Shaping a minibinder against a plasmid mobilization protein

A glutamine offers hydrogen bonds in the middle of a largely hydrophobic, helical surface on the target, a plasmid mobilization protein from Chamaesiphon sp. A 92-residue minibinder is modelled against that surface. All structures and outcomes here are computed, and none comes from an experiment.

Target sequence: MQEVDKRSNRVTIRLTDAERSTLRGNAEKLRLDESEYVRKMLGKGEIKQIVIPKVNQDTLQELVKLQIELNRQGINFNQLVKLLHSQQQVAPEIVSGVAALATVHKQTQVIVTTCHSQLIKLHDREN

Starting binder: MFIEFYKRVKEKLKDAVDKGKSIEEIIKLIEEIINSDEYKKVVTSPEEQMLVLVTAISALNQAVMKRPLTAEDFRMMKDAKEKFLKEARSLL

Predicted complex (target, then binder):
Amino acid sequence: MQEVDKRSNRVTIRLTDAERSTLRGNAEKLRLDESEYVRKMLGKGEIKQIVIPKVNQDTLQELVKLQIELNRQGINFNQLVKLLHSQQQVAPEIVSGVAALATVHKQTQVIVTTCHSQLIKLHDREN
Amino acid sequence: MFIEFYKRVKEKLKDAVDKGKSIEEIIKLIEEIINSDEYKKVVTSPEEQMLVLVTAISALNQAVMKRPLTAEDFRMMKDAKEKFLKEARSLL
Repeated sequence: MQEVDKRSNRVTIRLTDAERSTLRGNAEKLRLDESEYVRKMLGKGEIKQIVIPKVNQDTLQELVKLQIELNRQGINFNQLVKLLHSQQQVAPEIVSGVAALATVHKQTQVIVTTCHSQLIKLHDREN
Repeated sequence: MFIEFYKRVKEKLKDAVDKGKSIEEIIKLIEEIINSDEYKKVVTSPEEQMLVLVTAISALNQAVMKRPLTAEDFRMMKDAKEKFLKEARSLL
């Protein structure tokens, strides 16, 4: 019933090579063996919970609505560019201005689609 | 609450577009919103910031569809959209 007496429990965990190296390195920096390092970390306070952000359903719905609206605008920009190219009386600056906006619009659609995909992945983890 | 704030932002921008405010006035309104104390307090997550920035871009697009614009208007819109898009991209 010595000092080890109160350490009668064993936990076995599997670690990646990177995790194993980190554990060993951290313990070595403090001149501790790995078991003592872990015990000190348990005794120092709270382990930060890995918080998977809960996806707000209202925010996700608004993102989908925005994505749909941007798609409609993309179609309208393409139609407008084609119309302006067919017009002989439109200043070239106006035609090129609208084409430049259509290009930026495609970049905007990509950003929103990327954000939506990231939120869907988070939502799937929560379920 | 973000959703209540966001709905007010959408309504304010739609109203400005519907009333025929200039592109410059709409851009200034957007800047006032995103620099406001209420925005900083209520809009905290990257996805919330993204929604507001892209909604602002969407409002400028709606203005294009509803009125004749000058070449200078197109330049101001392009510059503002690129600024907002750069900010939105940084949130990813």

That glutamine, target Gln73, hydrogen bonds with Ser58 and Asn61 on the binder's fourth helix. The binder's fifth helix lies along the target from Glu93 to Ile111, and its first helix meets target Asp58 and Glu62. Each variant makes one swap in the parent, meaning the best design so far.

Binder Lys81, on the fifth helix, rests against target Leu101. Would the binder bind better or worse after K81W? Worse, according to the prediction, so lysine stays. Tryptophan reaches target Val104 as well as Leu101, and some contacts form elsewhere, but binder Val54, Ile57 and Asn61 lose their packing against target Leu70, Thr108 and Gln73, respectively. The bulky ring may unsettle the neighbouring fourth helix.

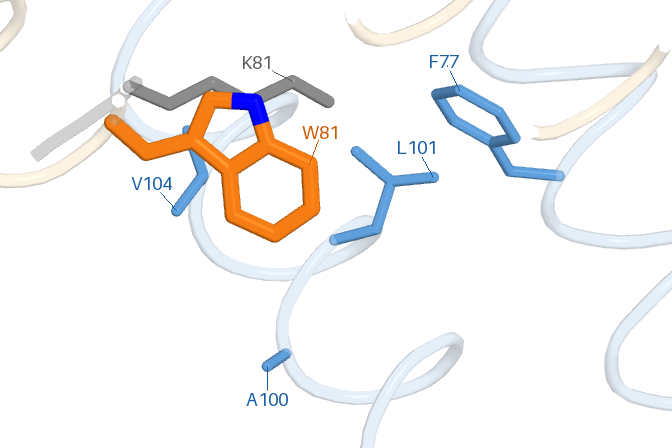
K81W is shown with the old side chain in gray, the new one in orange, and target Phe77, Ala100, Leu101 and Val104 in blue. Here and below, any dashes link polar atoms that lie close in one sampled model; the text follows the consensus of the predictions, so the two can differ.

Binder Gln62, on the fourth helix, only grazes target Glu69 and Gln73. Does Q62E leave binding unchanged? Yes, predicted binding is about the same. Glutamate forms a salt bridge with target Arg72 and a hydrogen bond with Gln73, but sits near the like charge of Glu69. Attraction and repulsion may cancel, and a tie leaves the parent in place.

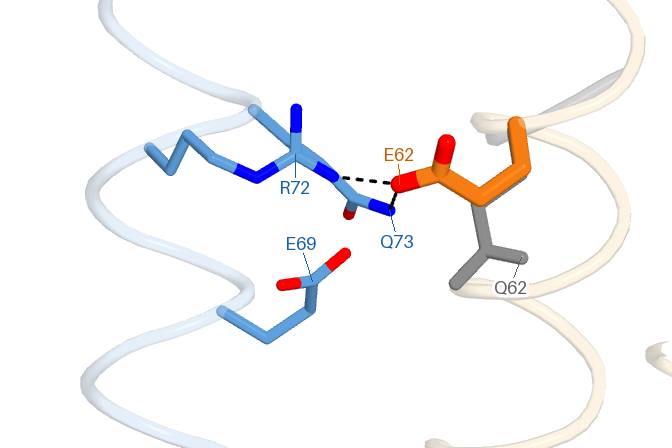
Q62E is shown beside target Glu69, Arg72 and Gln73.

Binder Glu47, also on the fourth helix, lies against target Leu119. Is the E47S variant an upgrade or a downgrade? Neither; it is modelled as a sideways move. Serine still meets that leucine, suggesting that the contact needs neither length nor charge.

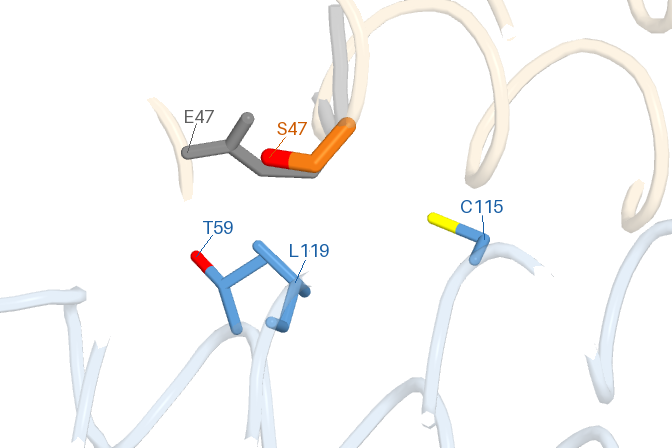
E47S appears with target Thr59, Cys115 and Leu119.

Leu92, the binder's last residue, sits in a loop against target Ile111, Thr114 and Cys115. How does L92F compare with the parent? It probably matches it. Phenylalanine keeps only the contact with target Cys115, so the other packing at this tip may contribute little.

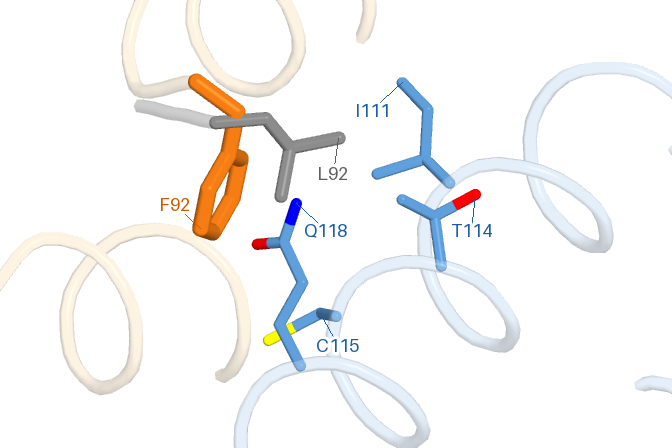
Target Ile111, Thr114, Cys115 and Gln118 are drawn around L92F.

Binder Thr70, in the loop before the fifth helix, brushes target Ile94. Where does the T70S variant land relative to the parent? On par, in the calculation. Serine makes the same faint contact, and the missing methyl group seems to have had little to do at the interface.

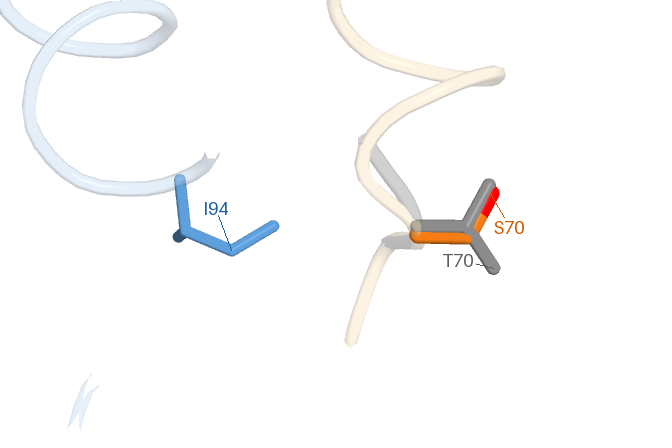
T70S is shown near target Ile94.

Binder Arg89, on the fifth helix, leans on target Ile111. What does R89K do to complex formation? It is predicted to leave it unaffected. Lysine preserves the contact, plausibly because it too carries a positive charge on a long hydrocarbon stem.

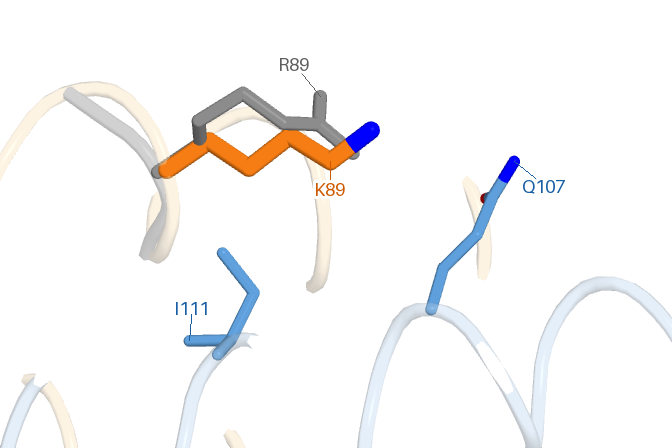
R89K appears beside target Gln107 and Ile111.

Binder Phe74, on the fifth helix, covers target Ile94, Gly97, Val98 and Leu101. Would binding be better or worse after F74L? Better, the prediction says, and this variant becomes the parent. Leucine touches the same residues, so the contacts alone do not explain the gain. Glycine leaves a shallow hollow among the larger side chains of a helix, and leucine may settle there more comfortably than a rigid aromatic ring.

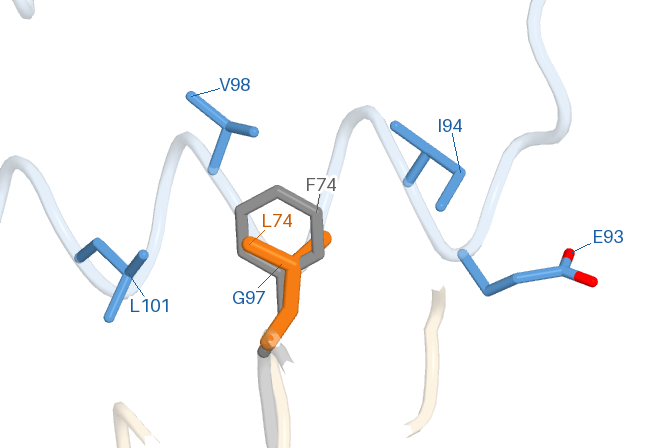
F74L is shown with target Glu93, Ile94, Gly97, Val98 and Leu101.

Binder Leu69, in the loop before the fifth helix, lightly touches target Leu80, Ile94 and Val98. Does L69S leave binding unchanged? Yes, computed binding stays close to the parent's. Serine retains only a glancing contact with target Ile94. The leucine's contacts in this parent are probably too slight to be missed.

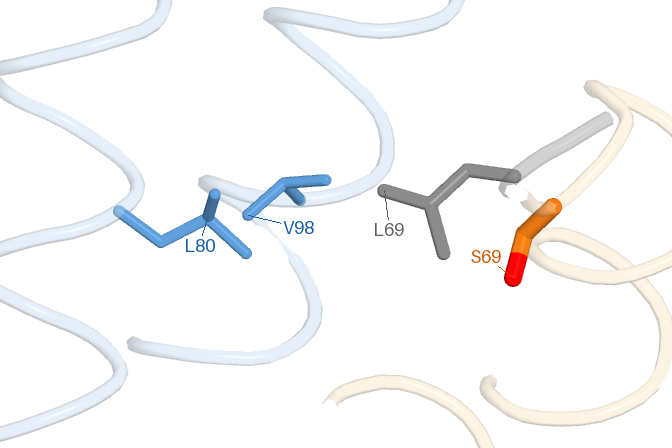
L69S appears with target Leu80 and Val98.

Binder Leu85, on the fifth helix, presses against target Gln107, Thr108 and Ile111. Is L85V an upgrade or a downgrade? Neither is predicted. The shorter valine keeps only target Ile111, which binder Ala88 now also meets. That added packing may offset the lost reach.

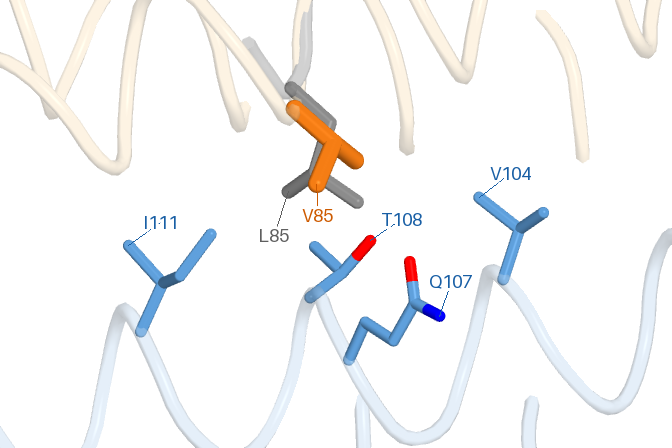
Target Val104, Gln107, Thr108 and Ile111 are drawn around L85V.

The binder's terminal Leu92 still rests on target Ile111, Thr114 and Cys115. How does L92K fare against the parent? It is expected to match it. Lysine gives up that packing and merely skims target Gln118, while binder Met65 gains contact with target Leu80, and binder Leu69 with target Ile94. Either those gains compensate or, as L92F also suggests, the tip matters little.

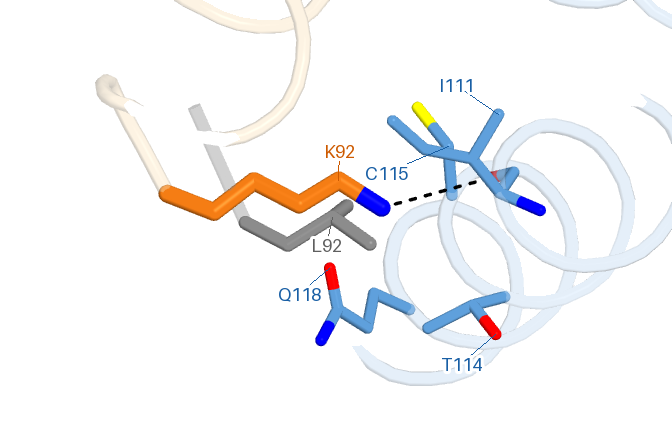
L92K is shown with target Ile111, Thr114, Cys115 and Gln118.

Binder Lys78, on the fifth helix, lies over target Ala100. Where does K78T land relative to the parent? Level with it, as modelled. Threonine only grazes target Gly97, Ala100 and Leu101, and binder Met65 picks up target Leu80. The lysine's contact with a small alanine appears dispensable.

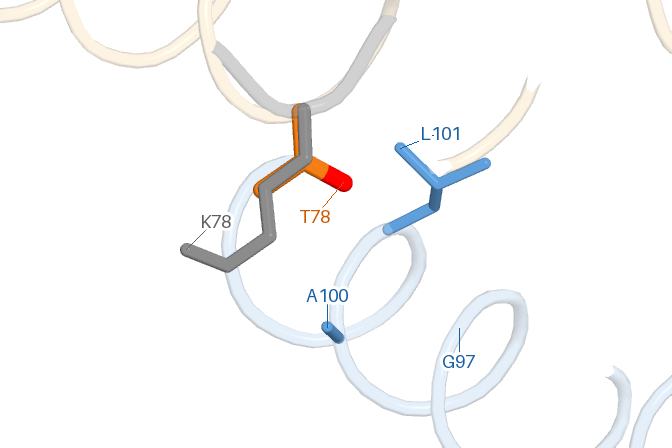
K78T appears beside target Gly97, Ala100 and Leu101.

In the current parent, binder Lys81 reaches from the fifth helix to both target Leu101 and Val104. What does K81Q do to complex formation? Complex formation is predicted to be favoured, and the new parent carries F74L+K81Q. Glutamine keeps only target Val104, but binder Met65 now meets target Leu80, and binder Leu69 settles against target Leu80 and Ile94.

A neutral side chain of moderate size may suit this hydrophobic patch better than charged lysine or bulky tryptophan. Similar distant contacts arise with L92K and bring no predicted benefit, so they are unlikely to be the whole explanation.

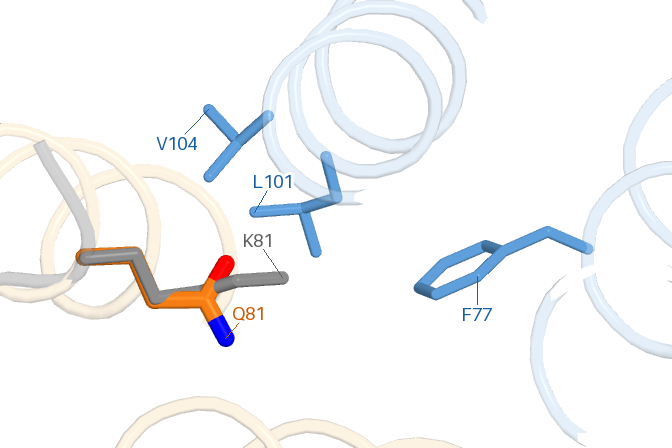
K81Q is shown with target Phe77, Leu101 and Val104.

Binder Lys7, on the first helix, has only marginal contact with target Glu62. Would the binder bind better or worse after K7R? Neither; predicted binding is similar. Arginine finds no lasting partner on the target, which suggests that this position lies outside the working interface.

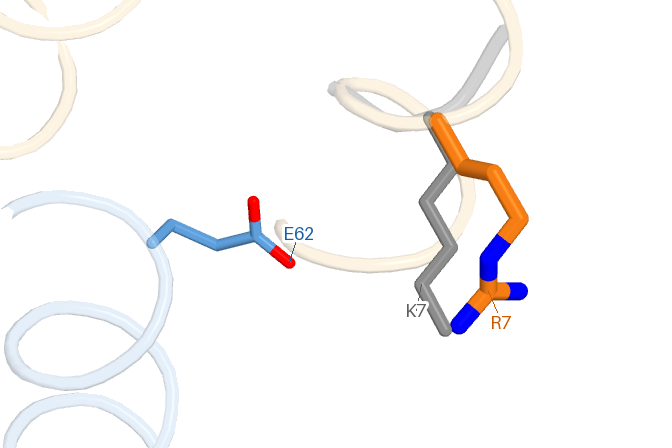
K7R appears with target Glu62.

Binder Arg89 still lies against target Ile111. Does R89M leave binding unchanged? Yes, as far as the prediction can tell. Methionine maintains the packing without a charge, although binder Ala71 loses touch with target Glu93. A positive charge at this end of the fifth helix seems unnecessary.

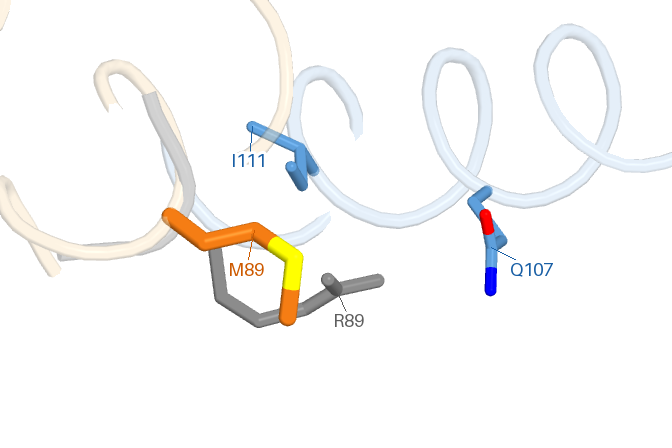
Target Gln107 and Ile111 are drawn beside R89M.

Binder Glu47, on the fourth helix, now touches target Thr59 as well as Leu119. Is E47A an upgrade or a downgrade? Neither; the computed result is a draw. Alanine holds on to target Leu119 and lets go of Thr59, so the latter contact probably adds little.

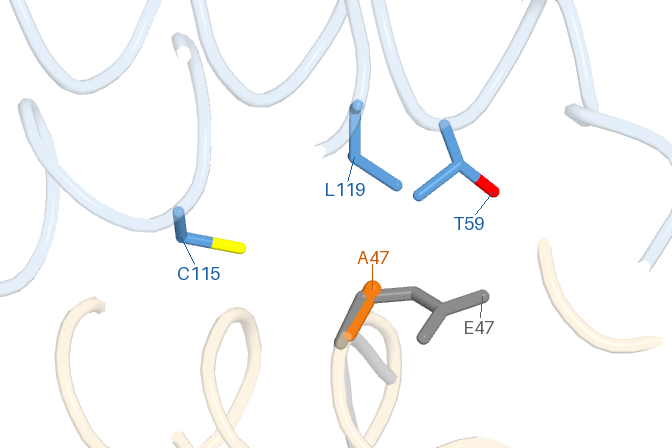
E47A is shown near target Thr59, Cys115 and Leu119.

R89A cuts binder Arg89, which rests on target Ile111, back to a methyl side chain. How does this variant compare with the parent? It probably performs about as well. Alanine scarcely reaches the isoleucine, suggesting that even the packing preserved by lysine and methionine is optional.

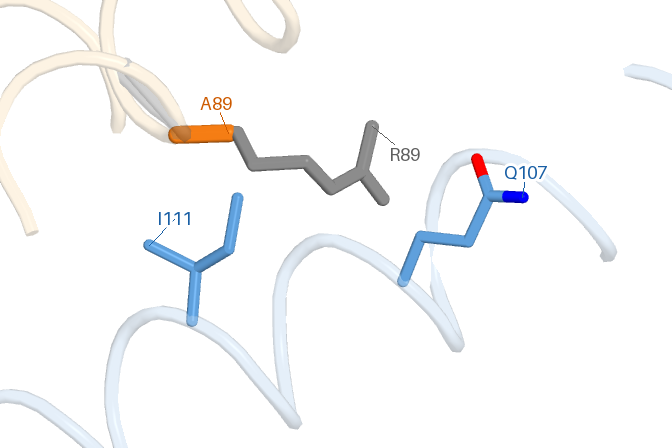
R89A appears with target Gln107 and Ile111.

Binder Ala71, early in the fifth helix, sits against target Glu93. Where does A71V land relative to the parent? Alongside it, by prediction. Valine keeps that contact and adds target Ile94. The extra hydrophobic contact may be too small or too peripheral to matter.

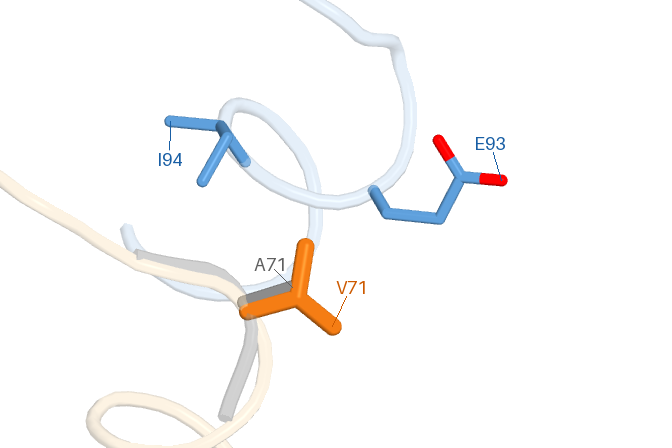
A71V is shown beside target Glu93 and Ile94.

E47V puts a branched hydrophobic side chain where binder Glu47 meets target Thr59 and Leu119. What happens to complex formation? It is predicted to be about the same. Valine contacts target Cys115 and Leu119, while binder Leu51 loses target Glu62, and binder Leu69 loses target Leu80 and Ile94. Gains and losses may balance, though the serine and alanine variants suggest a position that is simply tolerant.

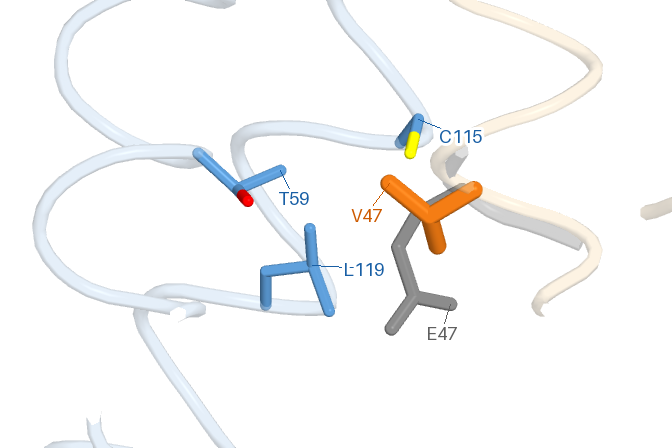
Target Thr59, Cys115 and Leu119 are drawn around E47V.

Binder Leu51, on the fourth helix, nestles against target Glu62 and Leu63. Would binding be better or worse after L51A? Neither; it is expected to be similar. Alanine only brushes target Leu63 and Leu66. The contacts do not explain why losing this packing costs so little.

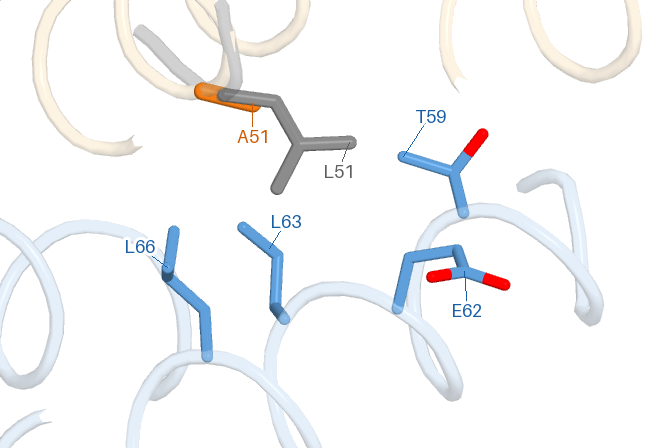
L51A is shown with target Thr59, Glu62, Leu63 and Leu66.

The best design overall is F74L+K81Q. It is predicted to bind far better than the starting design, and its interface is modelled with confidence.

Final binder: MFIEFYKRVKEKLKDAVDKGKSIEEIIKLIEEIINSDEYKKVVTSPEEQMLVLVTAISALNQAVMKRPLTAEDLRMMKDAQEKFLKEARSLL

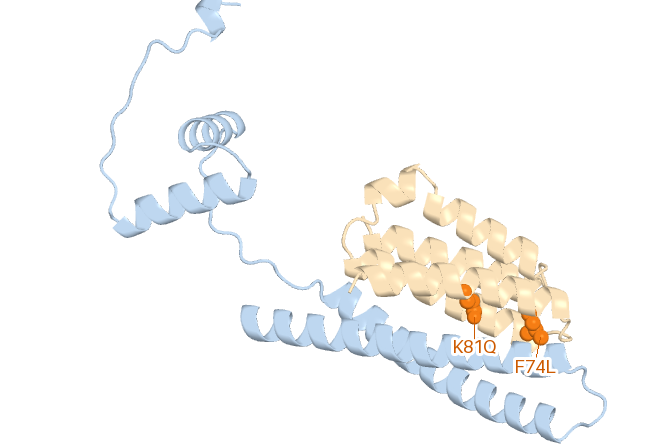
The whole final complex shows the target in pale blue and the binder in pale orange, with the changed side chains, binder Leu74 and Gln81, as orange spheres.

The predictions favour a binder that lays hydrophobic side chains along this target while giving its central Gln73 polar partners, here binder Ser58 and Asn61. On the same helix, binder Met50 covers target Ile111 and Cys115, binder Val54 meets target Leu66, Leu70, Thr108 and Val112, and binder Met65 meets target Asn76, Phe77 and Leu80. From the first helix, binder Lys10 forms a salt bridge with target Glu62. None of these binder positions is swapped, so their importance is inferred from the modelled structure.

The predicted gains come from the fifth helix, facing the target stretch from Ile94 to Val104. There the predictions favour aliphatic leucine over phenylalanine at binder position 74, and neutral glutamine over lysine at position 81. Binder positions 7, 47, 51, 62, 69, 70, 71, 78, 85, 89 and 92 accept the single swaps tried with little predicted change. The predictions argue against a bulky tryptophan at position 81, and against counting on an added contact for a gain, whether it is packing at the rim or a salt bridge that also brings like charges together.